Side-chain swaps in a nanobody against a bacterial TUDOR domain protein

The target is the hypervirulence associated protein TUDOR domain-containing protein from Gammaproteobacteria.

Target sequence, possibly one domain of the protein: MRDRVRLNPGEELKLEGSRTKGPLGETEIDTYSVINKAGEVVGSVVHSDHTAIKGFKRTQTLVQKDAEGSVLVDKRW

Starting nanobody, numbered sequentially rather than by an antibody scheme: QVQLVESGGGLVQAGGTLKLSCAASGSTFIFDNIAWYRQAPGKQRELVASILDHDLTAYADSVKGRFTISKDNAENTLYLRMNSLKPEDTAVYYCKATSRGDGISETYWGQGTQVTVSS

A model of the two together, with the target as the first chain:
């Protein structure tokens, strides 16, 4: 998923939290902050990874927002 | 319909503290983003602080270390605590909220509250 995130020079992702949904934990949701060189939050990334219980189909989503909350990246694969 | 109402503005001396509130009413919307903006006379409206996913907070460089954004989900209220106020902070302060929708975002603005910082 990292290759789909839009990072300016010196920006990095920091994992802020991880949770699962579904009775078998079939959906994993990870939330990251986008941190600049000064260590300041300039955005967020929410990544979900779902594996269907039947058929094992995998679906991922990625939403990246800037500091104003505007969507920069909205991908599904 | 969703209405946002700011309060808590006023006149304060430099170095003072003020706490702004923004109450949301008229809806059970879950907001994706909530933020404070300000506009000084003759200047463009600028972001002051925002709450993003996972309650991450972002701040404008000019207010970092002095202002704190927070929210109370039970009261459906957004706050901005402003410490060490400067004359440059004089502006109308607006809250903004963006609703969650199926691929469609709606943005709501308050009417604003005046903050005046005297030297």
């Amino acid at each position: 998923m990292r290759d789909r995130v839009r990072l300016n020079p010196g920006e990095e992702l920091k994992l802020e939290g991880s949770r699962t949904k579904g009775p078998l934990g079939e959906t994993e949701i990870d939330t990251y902050s986008v941190i600049n060189k000064a260590g300041e939050v300039v955005g967020s990334v929410v990544h979900s990874d779902h594996t269907a219980i039947k058929g094992f189909k995998r679906t991922q989503t990625l939403v990246q927002k800037d500091a104003e909350g505007s969507v920069l990246v909205d991908k599904r694969w | 319909q969703v209405q946002l109402v700011e309060s808590g503005g006023g006149l304060v001396q430099a170095g003072g503290t003020l706490k702004l509130s923004c109450a949301a009413s008229g809806s059970t919307f879950i907001f994706d983003n909530i933020a404070w903006y300000r506009q000084a006379p003759g200047k463009q409206r600028e972001l002051v602080a925002s709450i993003l996913d996972h309650d991450l907070t972002a701040y404008a460089d000019s207010v970092k270390g002095r202002f704190t954004i927070s929210k109370d989900n039970a009261e459906n209220t957004l706050y901005l605590r402003m410490n060490s106020l400067k004359p440059e902070d004089t502006a109308v302060y607006y809250c903004k909220a963006t609703s969650r929708g199926d691929g469609i975002s709606e943005t709501y603005w308050g009417q604003g509250t005046q903050v005046t910082v005297s030297s």

All structures here are computed, and every effect on binding comes from a calculated assessment of the interface, not from an experiment.

The first design, D53→Q/A58→I in the nanobody's CDR2, is predicted to weaken binding sharply. Originally, D53 forms a salt bridge with target K65 and hydrogen-bonds to target S44, while A58 rests against target A67. The variant cannot be placed reliably, so the lost charge and the bulkier isoleucine are both only suspects.

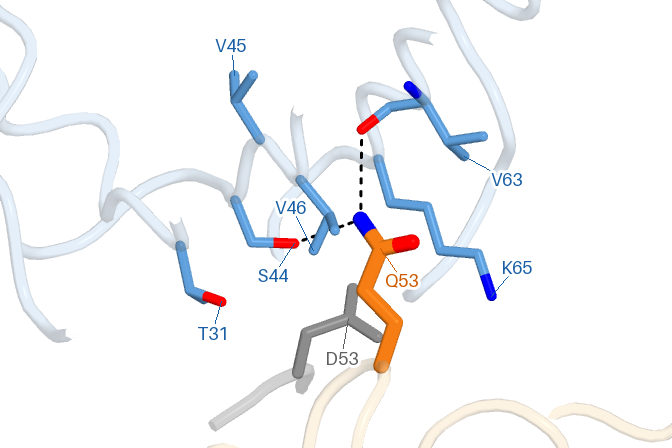
D53→Q near target S44, V46 and K65, with the old side chain gray, the new one orange and target residues blue. The close-ups each come from a single predicted structure, whose polar contacts are dashed; a bond that most other predictions lack is treated as absent in the text.

With S50→V alone, predicted affinity falls steeply. The hydroxyl of this CDR2 serine hydrogen-bonds to the backbone of target A67. Valine's side chain cannot do that, which probably explains why no convincing binding mode emerges.

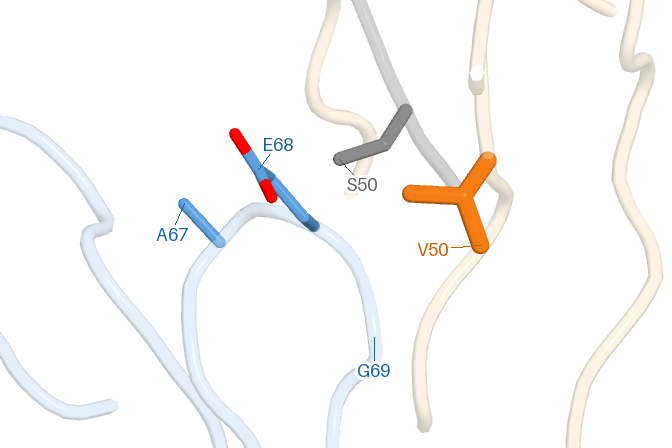
S50→V beside target A67, E68 and G69.

A58→G is predicted to be strongly deleterious. Glycine removes the methyl group that meets target A67 and loosens the backbone. Either could matter, but the modelled complex is too uncertain to tell.

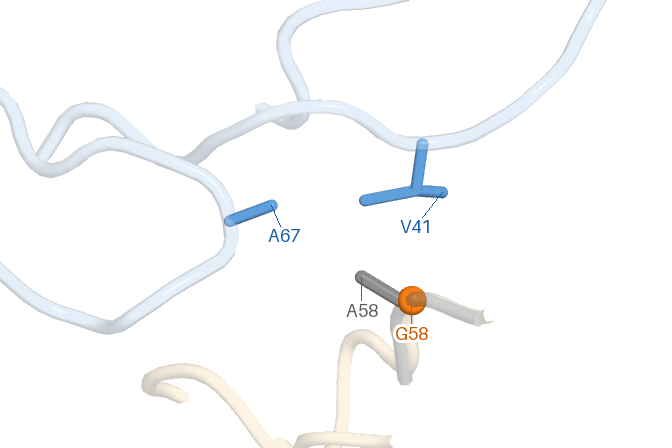
A58→G, overlaid on the earlier pose, with target V41 and A67.

Under D32→V/N33→W/L52→F, the modelled interface deteriorates badly. In CDR1, D32 only grazes target K65 and N33 lies against target G69, while L52 in CDR2 covers target G43 and A67. Packing against such small residues means sitting near the backbone, so aromatic rings may not fit, though there is no dependable structure to check.

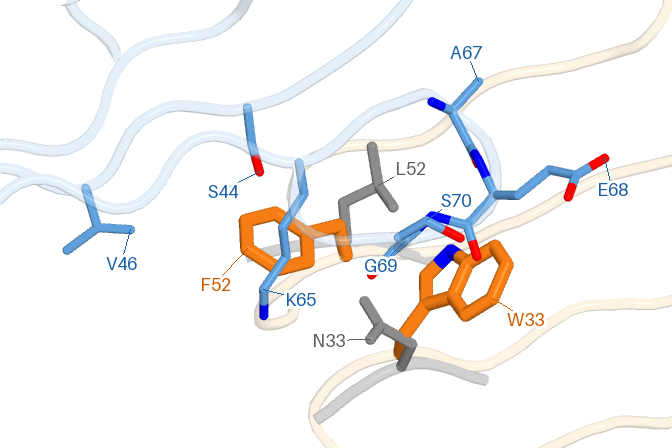
L52→F and N33→W, overlaid on the earlier pose, near target S44, K65, A67 and G69.

Predicted affinity also drops heavily for N33→D/H54→F/L56→V, leaving the binding mode unresolved. In CDR2, H54 hydrogen-bonds to the backbone of target E16 and touches target T31, and L56 spans target E16, S33 and V41. Phenylalanine lacks histidine's polar ring atoms, valine has less reach than leucine, and aspartate adds charge near an acidic loop. Their effects cannot be separated.

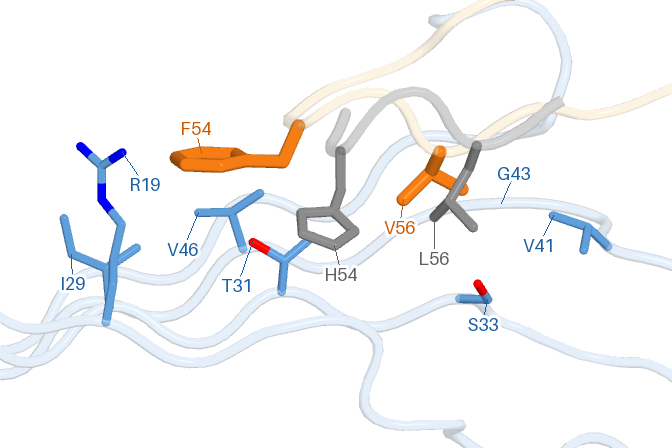
L56→V and H54→F among target T31, S33, V41 and V46.

L52→N is predicted to weaken binding greatly. A polar amide replaces the leucine over target G43 and A67. Its contacts are unclear, but the likely cost is lost hydrophobic packing.

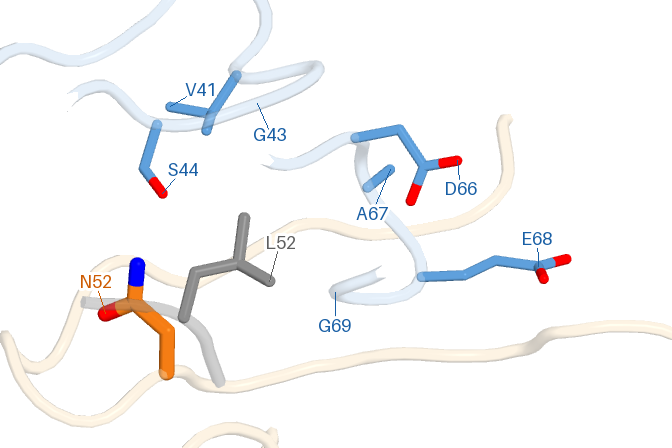
L52→N, overlaid on the earlier pose, by target G43, S44 and A67.

With D32→N/D53→Q/L56→S, the modelled interface deteriorates severely and has no trustworthy geometry. These swaps neutralize both acids near target K65 and shrink the leucine on target V41, so electrostatics and packing may both suffer. The starting nanobody is still the current lead.

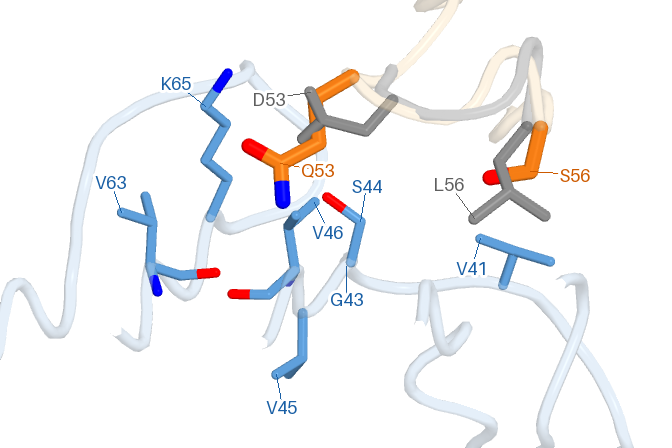
D53→Q and L56→S, overlaid on the earlier pose, with target V41, S44 and K65.

N33→T is predicted to strengthen binding, and this design becomes the current lead. Threonine sits against target G69 just as asparagine does, so the contacts do not explain the gain. Its compact, branched shape may simply fit better.

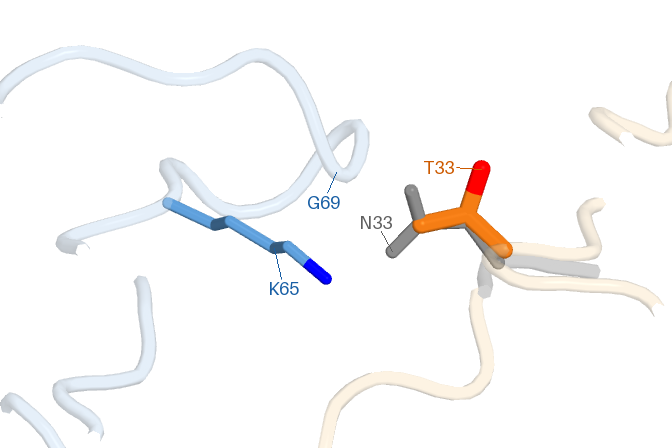
N33→T next to target K65 and G69.

S99→E in CDR3 is predicted to be neutral and is not kept. Neither serine nor glutamate holds a lasting contact with the target. Nanobody T33 picks up packing against target K65, with no evident benefit.

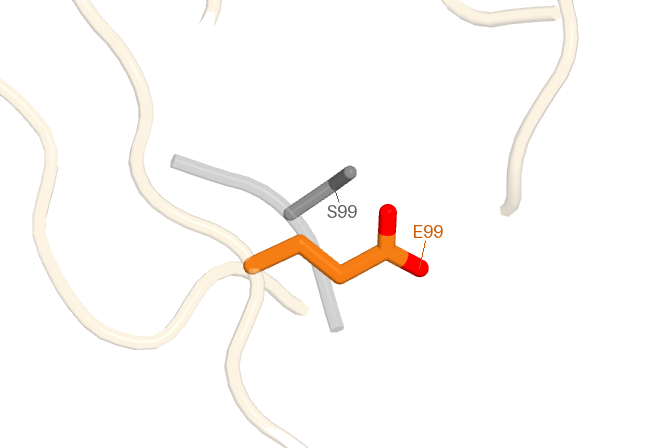
S99→E, with no target residue close enough to draw.

For L52→I/H54→G, predicted affinity falls far below that of the current lead. Isoleucine changes the shape presented to target G43 and A67, and glycine deletes the ring that lies on target E16 and T31. Without a settled complex, either remains a plausible cause.

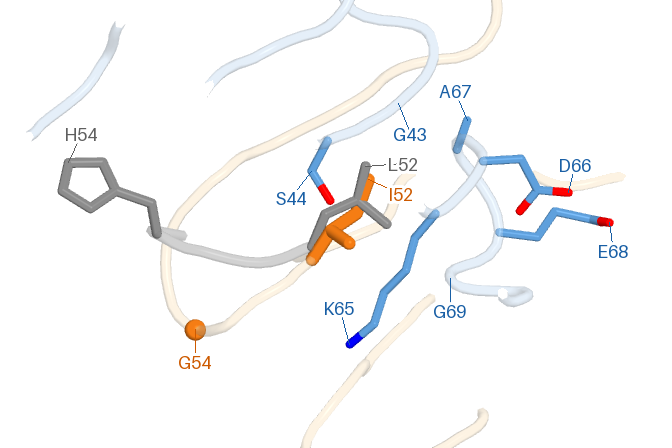
L52→I and H54→G with target G43, S44 and A67.

The modelled interface improves with I34→V/H54→W, and both swaps join T33 in the current lead. W54 retains the hydrogen bond to the target E16 backbone and the packing on target E16 and T31, and it also reaches target G17. Nanobody D53 gains packing against target S44. Position 34 in CDR1 makes no consistent contact either way, so the larger ring is the more obvious explanation, although it is not tested alone.

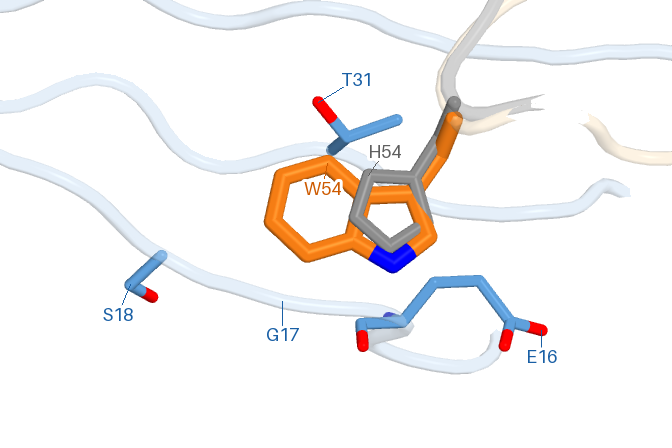
H54→W against target E16, G17, S18 and T31.

L56→Y/T57→I is predicted to be highly deleterious. Tyrosine may be too large for the leucine's place among target E16, S33 and V41. Neighboring T57 only brushes target V41, but with the variant's placement uncertain, that swap cannot be ruled out.

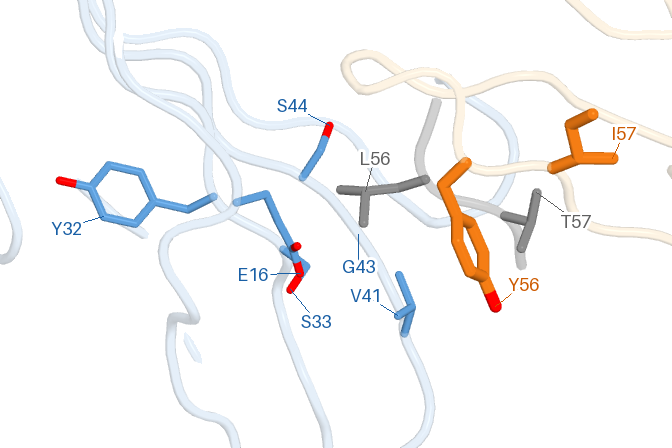
L56→Y and T57→I near target E16, S33 and V41.

With A58→P/G101→S/T107→S, predicted affinity rises, and all three swaps enter the current lead. P58 keeps the contact with target A67 and adds target V41, and its ring may also steady the backbone. CDR3 positions 101 and 107 have no stable target contacts before or after, but nearby R100 now leans on target V71. The gain could therefore come from either loop.

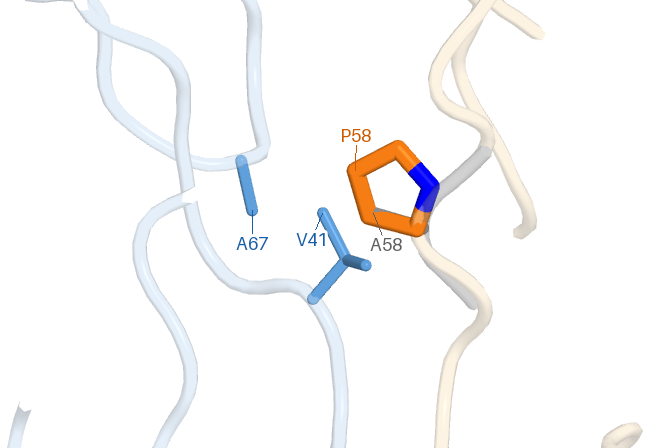
A58→P beside target V41 and A67.

S50→P/S105→R is predicted to weaken binding drastically, and no clear binding mode remains. Like valine earlier, proline at 50 removes the hydroxyl that bonds to the target A67 backbone. S105 in CDR3 only skims target V71, and a long, charged arginine there may be a further problem.

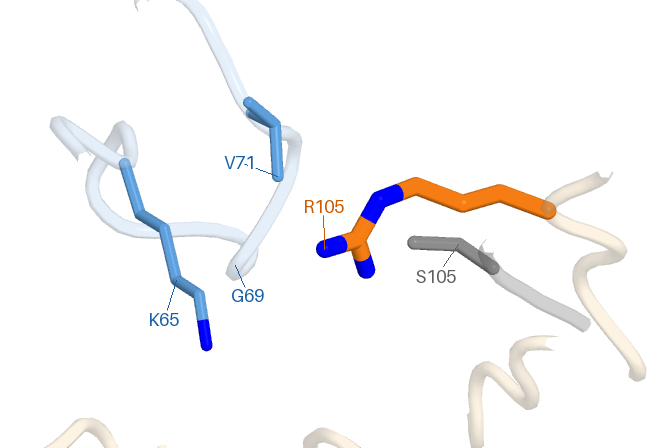
S105→R near target K65, G69 and V71.

D32→L makes predicted affinity fall sharply. Although marginal in the starting nanobody, D32 forms a salt bridge with target K65 in the current lead, whereas leucine finds no steady partner. Nanobody T33 trades its packing on target K65 for a hydrogen bond, and framework Y37 loses its hydrogen bond to target E68. This single swap suggests that the acid now helps hold the surrounding interface in place.

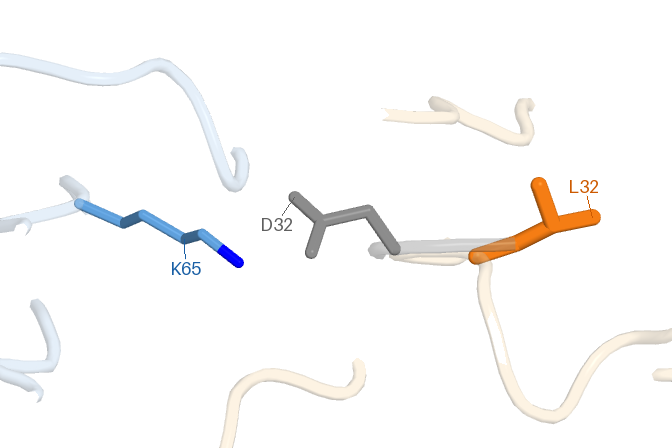
D32→L with target K65.

The modelled interface deteriorates greatly with D32→R/L56→M/G103→A. Arginine puts a positive charge where an acid pairs with target K65, and flexible methionine replaces a leucine fitted against target E16, S33, V41 and S44. G103 in CDR3 hardly meets target D74. Losing the salt bridge would fit the D32→L result, but the new contacts are unresolved and the other swaps may contribute.

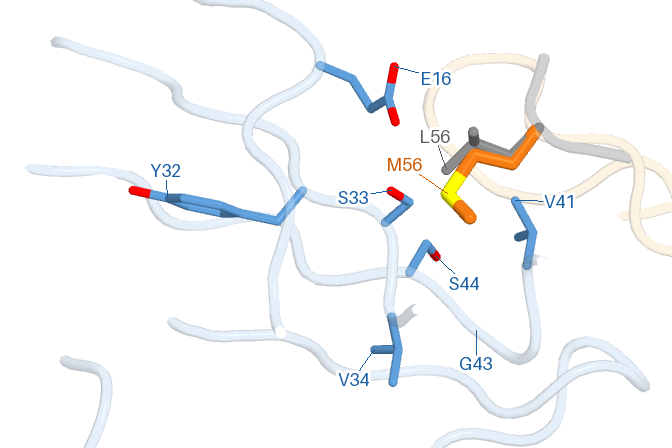
L56→M, overlaid on the earlier pose, among target E16, S33, V41 and S44.

On its own, L52→F is predicted to be severely deleterious. Leucine lies against target G43, S44 and A67, while the phenylalanine variant finds no reliable placement. Together with the asparagine and isoleucine designs, this suggests that the site needs leucine's shape as well as its hydrophobicity.

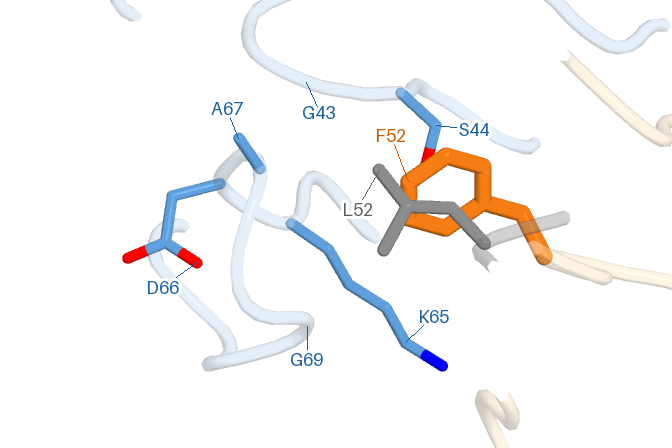
L52→F by target G43, S44 and A67.

The best design overall carries N33→T/I34→V/H54→W/A58→P/G101→S/T107→S. Its interface is modelled with confidence, and its predicted binding is much stronger than that of the starting nanobody.

Its sequence: QVQLVESGGGLVQAGGTLKLSCAASGSTFIFDTVAWYRQAPGKQRELVASILDWDLTPYADSVKGRFTISKDNAENTLYLRMNSLKPEDTAVYYCKATSRSDGISESYWGQGTQVTVSS

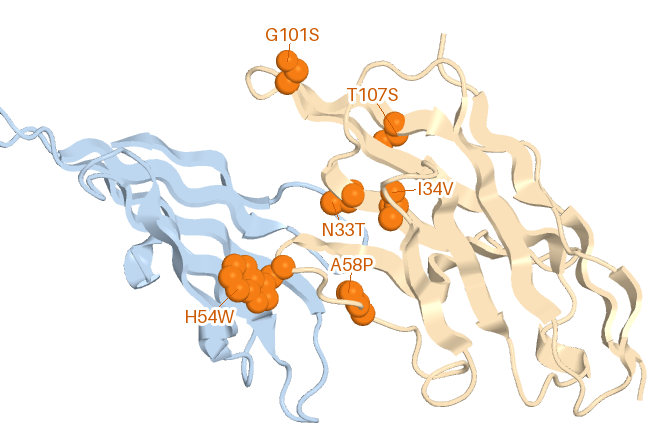
The whole final complex, with the target pale blue, the nanobody pale orange and the changed side chains as orange spheres.

The predictions favor a binder that grips this target mainly through CDR2. That means a serine at 50 for the target A67 backbone, leucines at 52 and 56 for close packing, and aspartates at 53 and, in CDR1, at 32 to pair with target K65. They also favor threonine at 33, along with tryptophan at 54 and proline at 58, though those two arrive only alongside other swaps. Around this core, framework Y37 and L47 hold the target's A67–E68 loop, while nanobody K64 and R100 form salt bridges with target E40 and D74, respectively.

The predictions argue against removing the acids near target K65, losing the hydroxyl at 50, reshaping L52 or putting glycine at 58. Replacing L56 also looks risky, although that evidence comes entirely from combined swaps. The favored changes keep the existing hydrogen bonds and salt bridges while preserving or extending the packing around them.